Substitutions in a nanobody directed at an ABM domain-containing protein

A tryptophan on a β-strand is the most distinctive residue of this site, which spans strand, helix and loop surfaces of an ABM domain-containing protein from a Dehalococcoidia bacterium. The binder is a 113-residue nanobody (VHH). All structures and effects on binding described here are computational predictions, and none is measured.

Target sequence: MPTTLWRLKVAADKQAEFERLTSQLVRDVAENEPESIFEYRRGVEDPLTYVLFLSFDDEQAFQRYSTADYHTGASGQIMECLAEAPVPDELERF

Starting binder sequence: QVQLQESGGGLVQPGGSLRLSCAASGTDYPILLLGWYRQAPGKERELVASITRNGIINYAESVEGRFTISRDNVKNTLYLQMNSLKPEDTAMYYCRDTIRRSWGQGTQVTVSS

Backbone model:
Amino acid sequence: MPTTLWRLKVAADKQAEFERLTSQLVRDVAENEPESIFEYRRGVEDPLTYVLFLSFDDEQAFQRYSTADYHTGASGQIMECLAEAPVPDELERF
Amino acid sequence: QVQLQESGGGLVQPGGSLRLSCAASGTDYPILLLGWYRQAPGKERELVASITRNGIINYAESVEGRFTISRDNVKNTLYLQMNSLKPEDTAMYYCRDTIRRSWGQGTQVTVSS
């Protein structure tokens, strides 16, 4: 069950565009991978810091998502909104 | 299917330099997030540096100021310039497509006194 926490630092002048793009990506993932967990949260004390929690049923579901056109296009634009290269934490269920 | 091939590792003296390369194949587009990771014997694999397609960079504290990550989006190639090498930099170095979770085979860097 591939599971990752992403920490994202957004450039101040790109926050509105980041939220627009990530909101659309959440909808696309829910449509294409309805069994997945794919959720963003914004930091309360630092609203330019976000986390993405994603989890897919298996490796095949993750590979469908990671190579799909709706993800690949959106991910490039989302990356352009960041102030820092994002760093993943890979997680497992306990 | 993205394939990653590292090169440029070797044996160097402390204070020396090495330049690592990672050639990516199997895609027509530049990879969105490329990273260098390393693993010393008996230790966990750790991030060394990462770079987005548009050049946004992150360094581990232990290498900042000594290592420089760069990429060539035309050749789809990732580089790591390692200066002022220390024995604690000895590790197997891996290239990664971080978004797709794909790893290269690794290249060994050994810094011996």

Numbering is sequential along each chain and follows no antibody scheme. In the starting complex, binder residues L33 (CDR1), T98 and I99 (CDR3) surround the target's tryptophan, W6. CDR2 lies along the target loop containing E84 and A85. Binder R53 forms a salt bridge with target E80, and binder R96 and R101 pair with target E90. Each mutant is made from, and compared with, the best design so far, called the reference.

With S50K/T52V in CDR2, the predicted affinity of the binder for the target falls. S50 only grazes target A85 and P86, whereas K50 packs against A85 and hydrogen-bonds to the P86 backbone. V52 keeps the threonine's contact with A85 and adds target M79. These gains do not explain the decline, although placing a charge against a nonpolar patch may carry a desolvation cost.

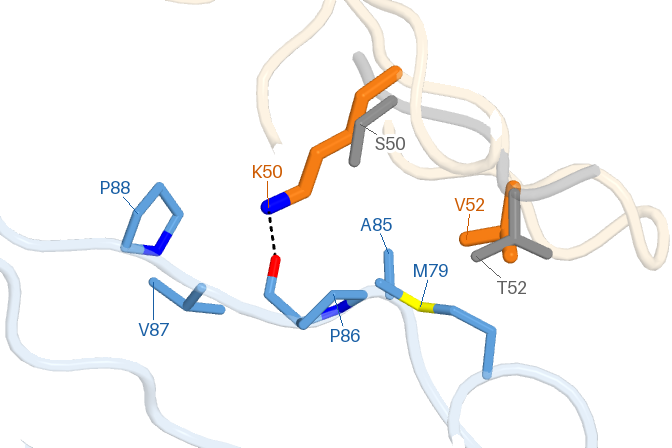
S50K/T52V near target M79, A85 and P86, with old side chains in gray, new ones in orange and target residues in blue. The close-ups each come from a single predicted structure, whose polar contacts are dashed; a bond that most other predictions lack is treated as absent in the text.

Given I99F/R101H in CDR3, the expected binding is diminished. F99 contacts target W6 and M79, as the isoleucine does. H101 stays against target F62, but this shorter, mostly neutral side chain gives up the salt bridge to E90. The mutant thus loses a polar interaction with no new partner at either position, though the responsible substitution cannot be identified.

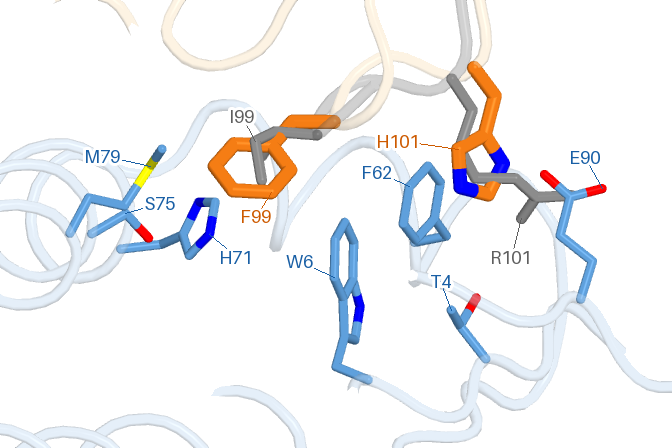
I99F/R101H with target W6, F62, M79 and E90.

I56V in CDR2 leaves predicted binding essentially as it was. Both side chains rest on target E84, which suggests that the extra methyl group of isoleucine contributes little against this loop.

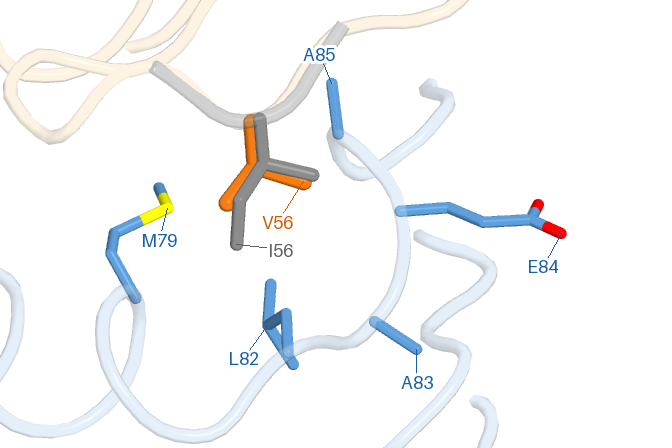
I56V beside the target loop from L82 to A85.

The I56F/R100L mutant is predicted to engage the target about as strongly as the reference does. F56 extends the loop contact from E84 to A83 and A85. In CDR3, L100 settles on target S66, where the arginine only skims the helical surface, while binder I99 loses M79. The added packing brings no net benefit, and the starting design remains the reference.

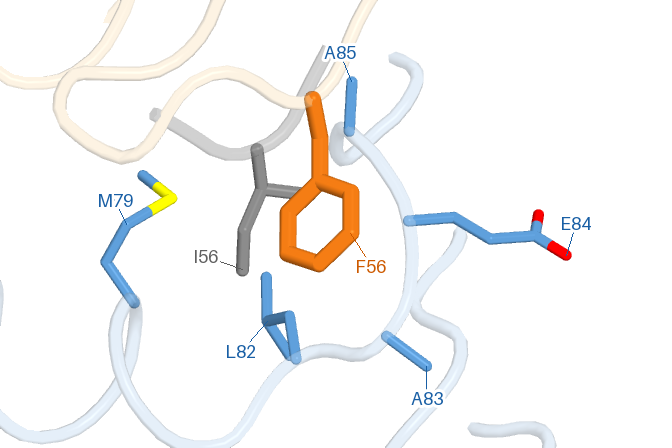
I56F with target A83, E84 and A85.

With L32E in CDR1, the predicted affinity rises. Leucine and glutamate both lie against S75 and G76 on a target helix, so the contacts do not account for the gain. One possibility is that a polar side chain is better suited than leucine to a spot beside such small residues, where it may stay partly solvated. L32E is carried forward into the new reference.

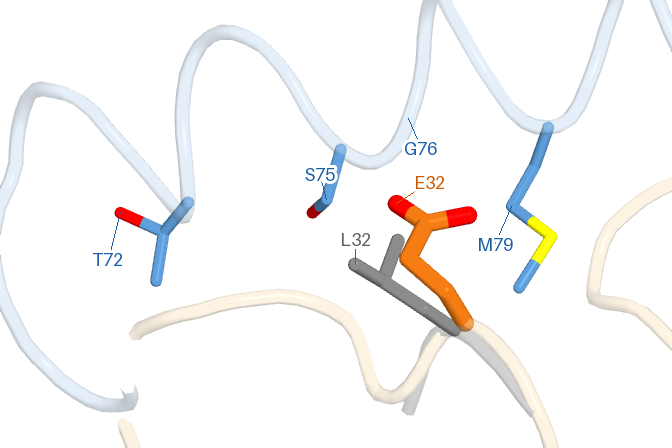
L32E next to target S75 and G76.

Given L33P, the expected binding is greatly diminished. In the reference, binder L33 fits against target W6 and P86, whereas the mutant yields no reliable model of the complex. Proline has a shorter reach, lacks an amide hydrogen and restricts the backbone, so it may disturb the conformation of CDR1 as well as the nonpolar contact.

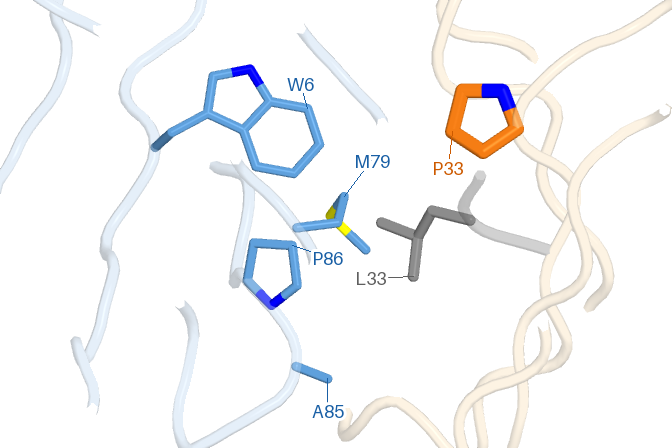
L33P with target W6, M79 and P86.

T98W in CDR3 sharply reduces predicted binding. The threonine contacts target W6 and P88, but the tryptophan lies against P88 and E90 and no longer touches W6. Binder I99 also loses M79, while binder N54 gains E80. The bulky indole seems not to fit beside the target's own tryptophan, and it may displace its neighbor.

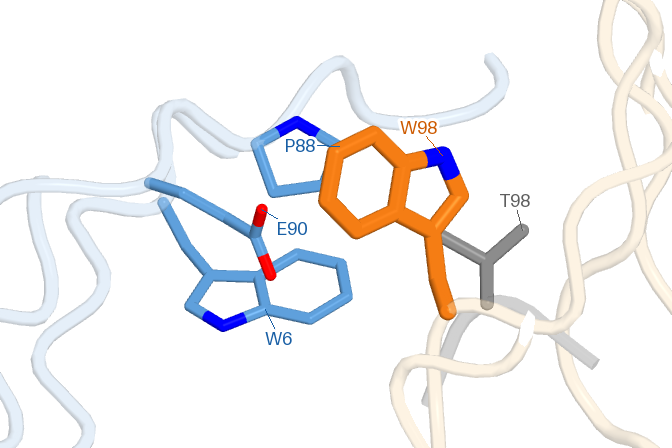
T98W with target W6, P88 and E90.

The Y29R/L33R mutant, altered twice in CDR1, is predicted to engage the target far less strongly than the reference does. In the reference, binder Y29 hydrogen-bonds to target D69 and rests on T72, and L33 meets W6 and P86. The mutant cannot be placed on the target with confidence. A charge in the nonpolar surroundings of position 33 is a plausible cause, but loss of the tyrosine may also contribute.

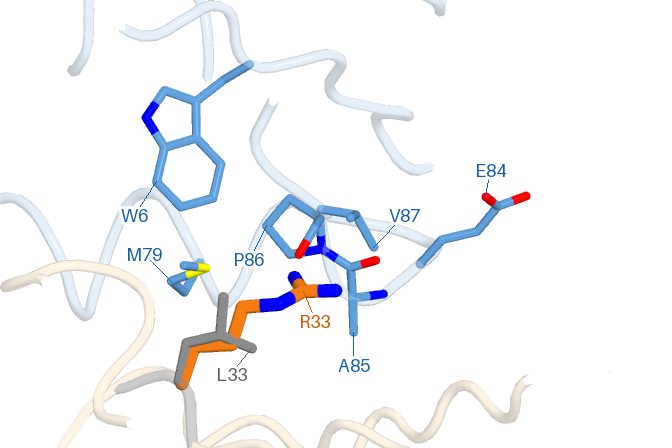
L33R, superimposed on the earlier design's pose, with target W6, M79 and P86.

With I56M/N58L in CDR2, the predicted affinity rises substantially. I56 contacts target E84 and A85 in the reference, whereas M56 runs along the loop from L82 through A85. The flexible, unbranched methionine reaches L82, which neither valine nor phenylalanine does. L58 only brushes A85 and V87, where the asparagine packs on A85. Elsewhere, binder E32 gains M79, the backbone of binder R100 hydrogen-bonds to Q63, and framework residue L47 loses V87. The contacts point toward M56, but this mutant does not separate the substitutions. Both enter the reference.

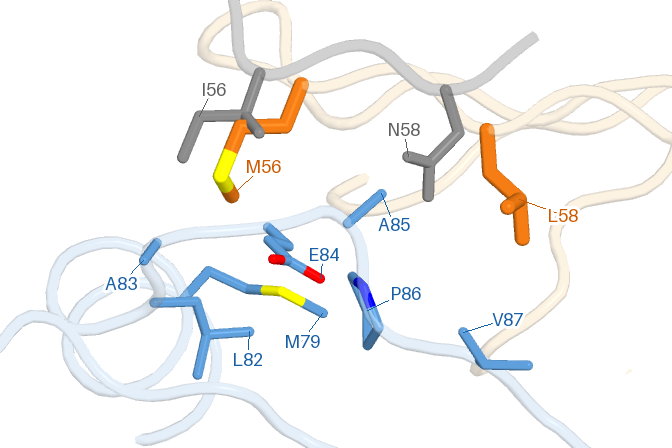
I56M/N58L along target L82 to V87.

Given T98F/R101N in CDR3, the expected binding is greatly improved. F98 gives up the threonine's contact with target P88 but, unlike tryptophan at this position, keeps W6, presumably through aromatic packing. N101 retains target F62 and hydrogen-bonds to Q63, while the arginine's contact with P2 and its salt bridge to E90 disappear. That salt bridge is therefore dispensable in this setting.

The wider interface also shifts. Binder L33 and T52 gain M79, L47 gains P88, and I99 now lies on T72 and S75, while Y29 and E32 lose contacts with that helix. The improvement belongs to the pair of substitutions, and both are carried forward.

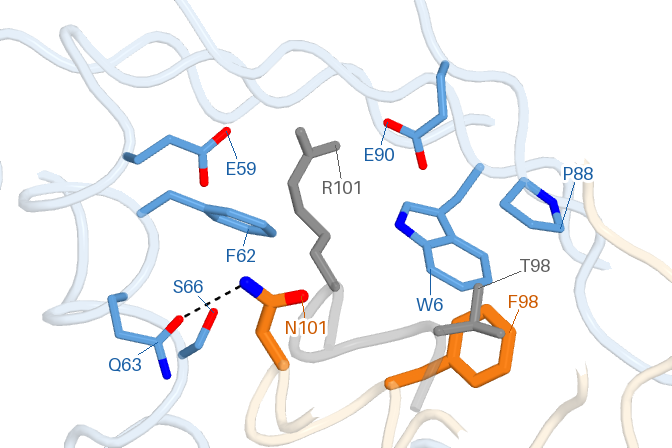
T98F/R101N with target W6, F62, Q63 and E90.

L58Q/I99M markedly reduces predicted binding. Binder L58 packs against target V87 in the current reference, but the polar glutamine hardly reaches it. M99 leaves the isoleucine's place on T72 and S75 and makes only glancing contact with F62, S66 and M79. The salt bridge between binder R53 and target E80 is also lost, as is the contact of L33 with M79. Looser packing at either substituted position could underlie the decline.

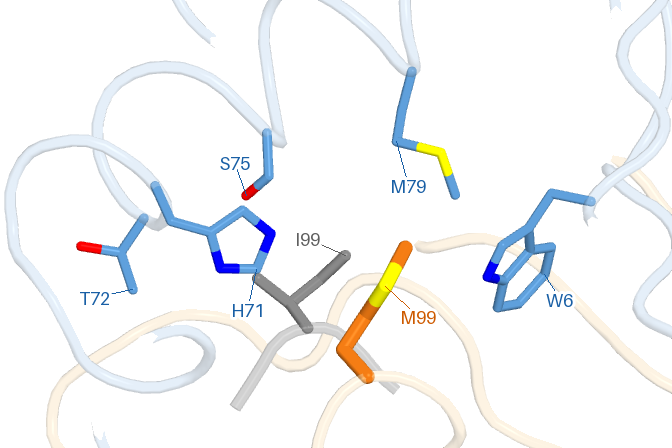
I99M with target T72, S75 and M79.

The R100Y mutant is predicted to engage the target about as strongly as the reference does. The hydrogen bond to target Q63 persists, as expected for an interaction made by the binder's backbone. The tyrosine ring adds packing on T67 and T72 without evident benefit, and R100 is retained.

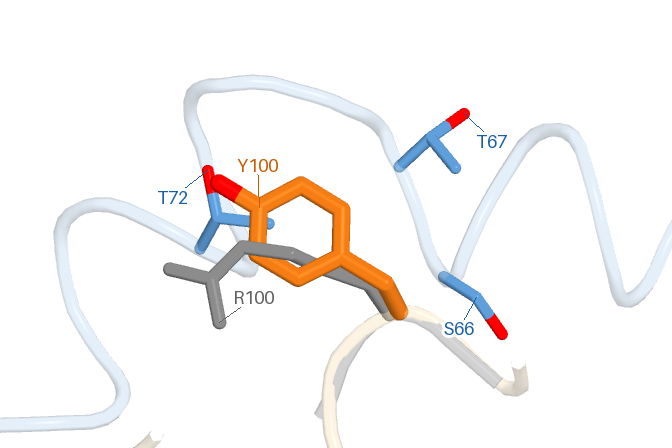
R100Y with target S66, T67 and T72.

With L33I/T52L, the predicted affinity stays about where it was. Binder L33 contacts target W6, M79 and P86, whereas the β-branched isoleucine only grazes P86. Position 52 moves from M79 to A85 and P86 when it becomes leucine. The larger residue at 52 may compensate for the packing lost at 33, leaving the patch under nonpolar side chains. The reference is unchanged.

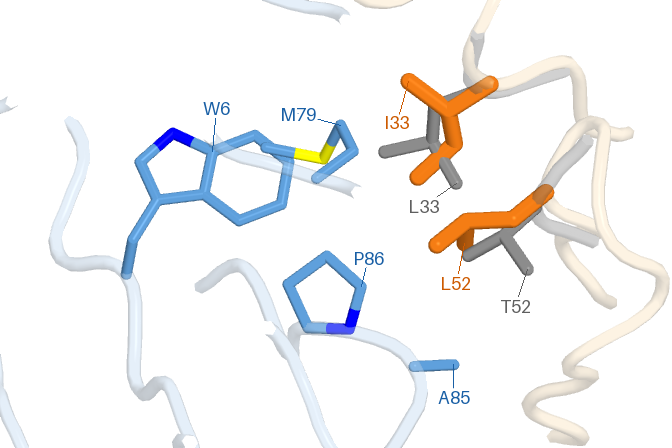
L33I/T52L with target W6, M79, A85 and P86.

Given L33E/T52S, the expected binding is severely diminished. No dependable binding pose emerges, so the new contacts are unknown. Glutamate replaces the leucine facing target W6, M79 and P86, and serine removes a methyl group from the residue facing M79. Together with the arginine mutant, this suggests that position 33 tolerates neither sign of charge, although neither charge is tested alone.

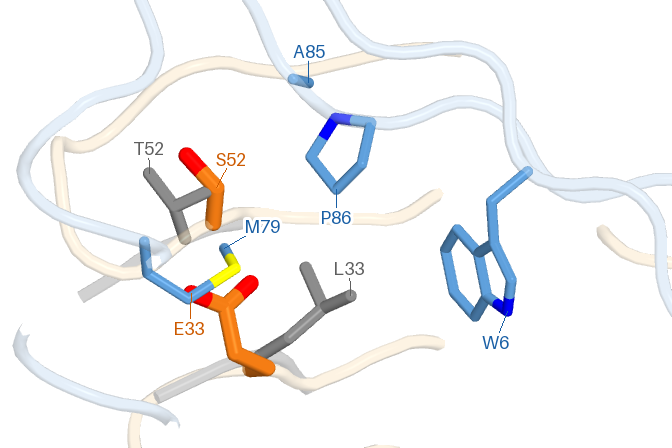
L33E/T52S, superimposed on the earlier design's pose, with target W6, M79 and P86.

R100Q leaves predicted binding much as it was. The glutamine keeps the backbone hydrogen bond to target Q63. With arginine, tyrosine and glutamine performing alike, the side chain at binder position 100 appears to matter little.

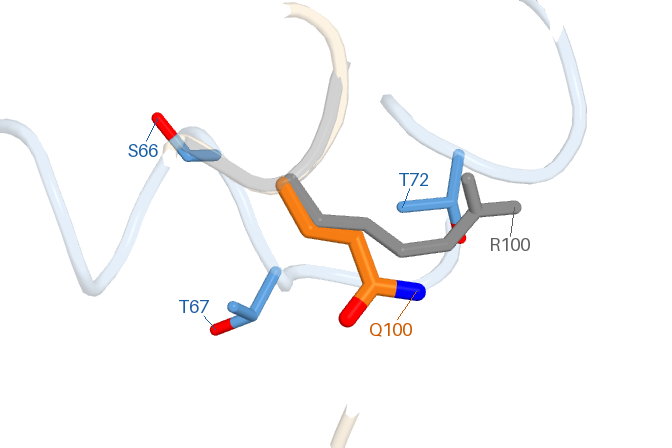
R100Q near target S66, T67 and T72.

The M56I mutant is predicted to engage the target far less strongly than the reference does. Restoring the starting isoleucine shrinks the loop contact from L82 through A85 to E84 alone. Binder L47 also loses P88, and I99 loses T72 and S75, which suggests an effect on how the whole binder sits. Because L58 is still present, this reversion isolates the methionine as a major contributor in this background.

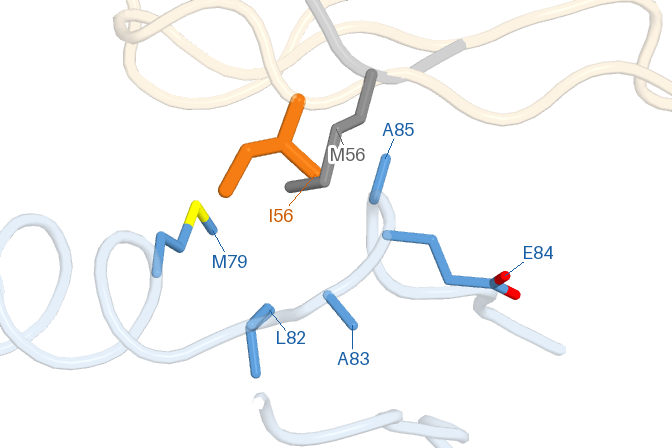
M56I beside target L82, A83, E84 and A85.

With I99V, the predicted affinity is about the same. Valine preserves the packing on target T72 and S75, although binder T52 loses M79. A compact, β-branched side chain seems sufficient on this helix, and I99 stays in the reference.

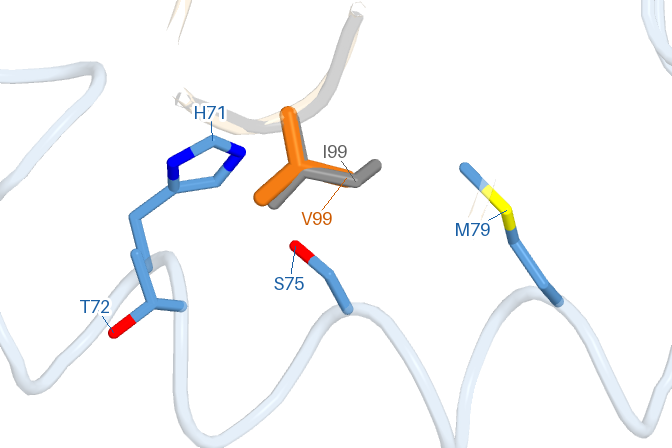
I99V with target T72 and S75.

The best design overall is L32E/I56M/N58L/T98F/R101N. It is predicted to bind far better than the starting nanobody, and its interface is modelled with confidence.

Final binder sequence: QVQLQESGGGLVQPGGSLRLSCAASGTDYPIELLGWYRQAPGKERELVASITRNGMILYAESVEGRFTISRDNVKNTLYLQMNSLKPEDTAMYYCRDFIRNSWGQGTQVTVSS

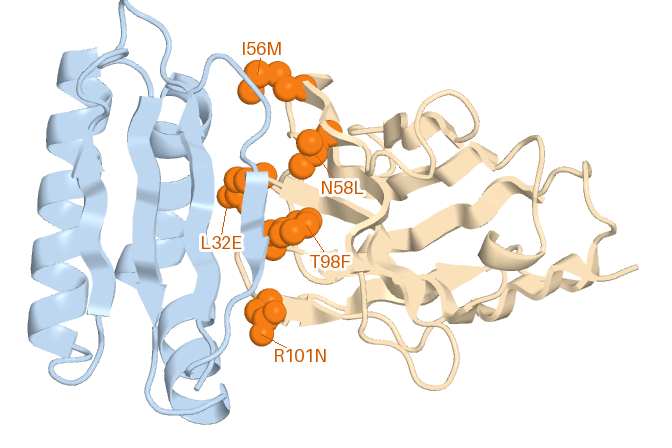
The final complex, with the target in pale blue, the binder in pale orange and the side chains that differ from the start as orange spheres.

The predictions favor a binder that covers the target's nonpolar surface at W6, M79 and P86 and follows the loop from L82 to A85. Binder position 33 calls for an aliphatic residue such as leucine, with threonine or leucine nearby at 52. Position 56 has the clearest preference, for a long, flexible methionine that reaches L82. Phenylalanine at 98, against W6, is favored in combination with asparagine at 101, against F62 and Q63. Glutamate is preferred to leucine at 32, and isoleucine or valine suits 99. Binder L47 and L58 cover target P88 and V87, and R53 pairs with E80, though their individual contributions are untested. Position 100 bonds through its backbone and accepts varied side chains.

The predictions argue against proline at 33, tryptophan at 98 and a return to isoleucine at 56. Charges at 33, lysine at 50, and glutamine at 58 with methionine at 99 are also disfavored, on the weaker evidence of double mutants. Added contacts alone do not ensure better predicted binding, and the designs that fare best keep close nonpolar packing on both W6 and the loop.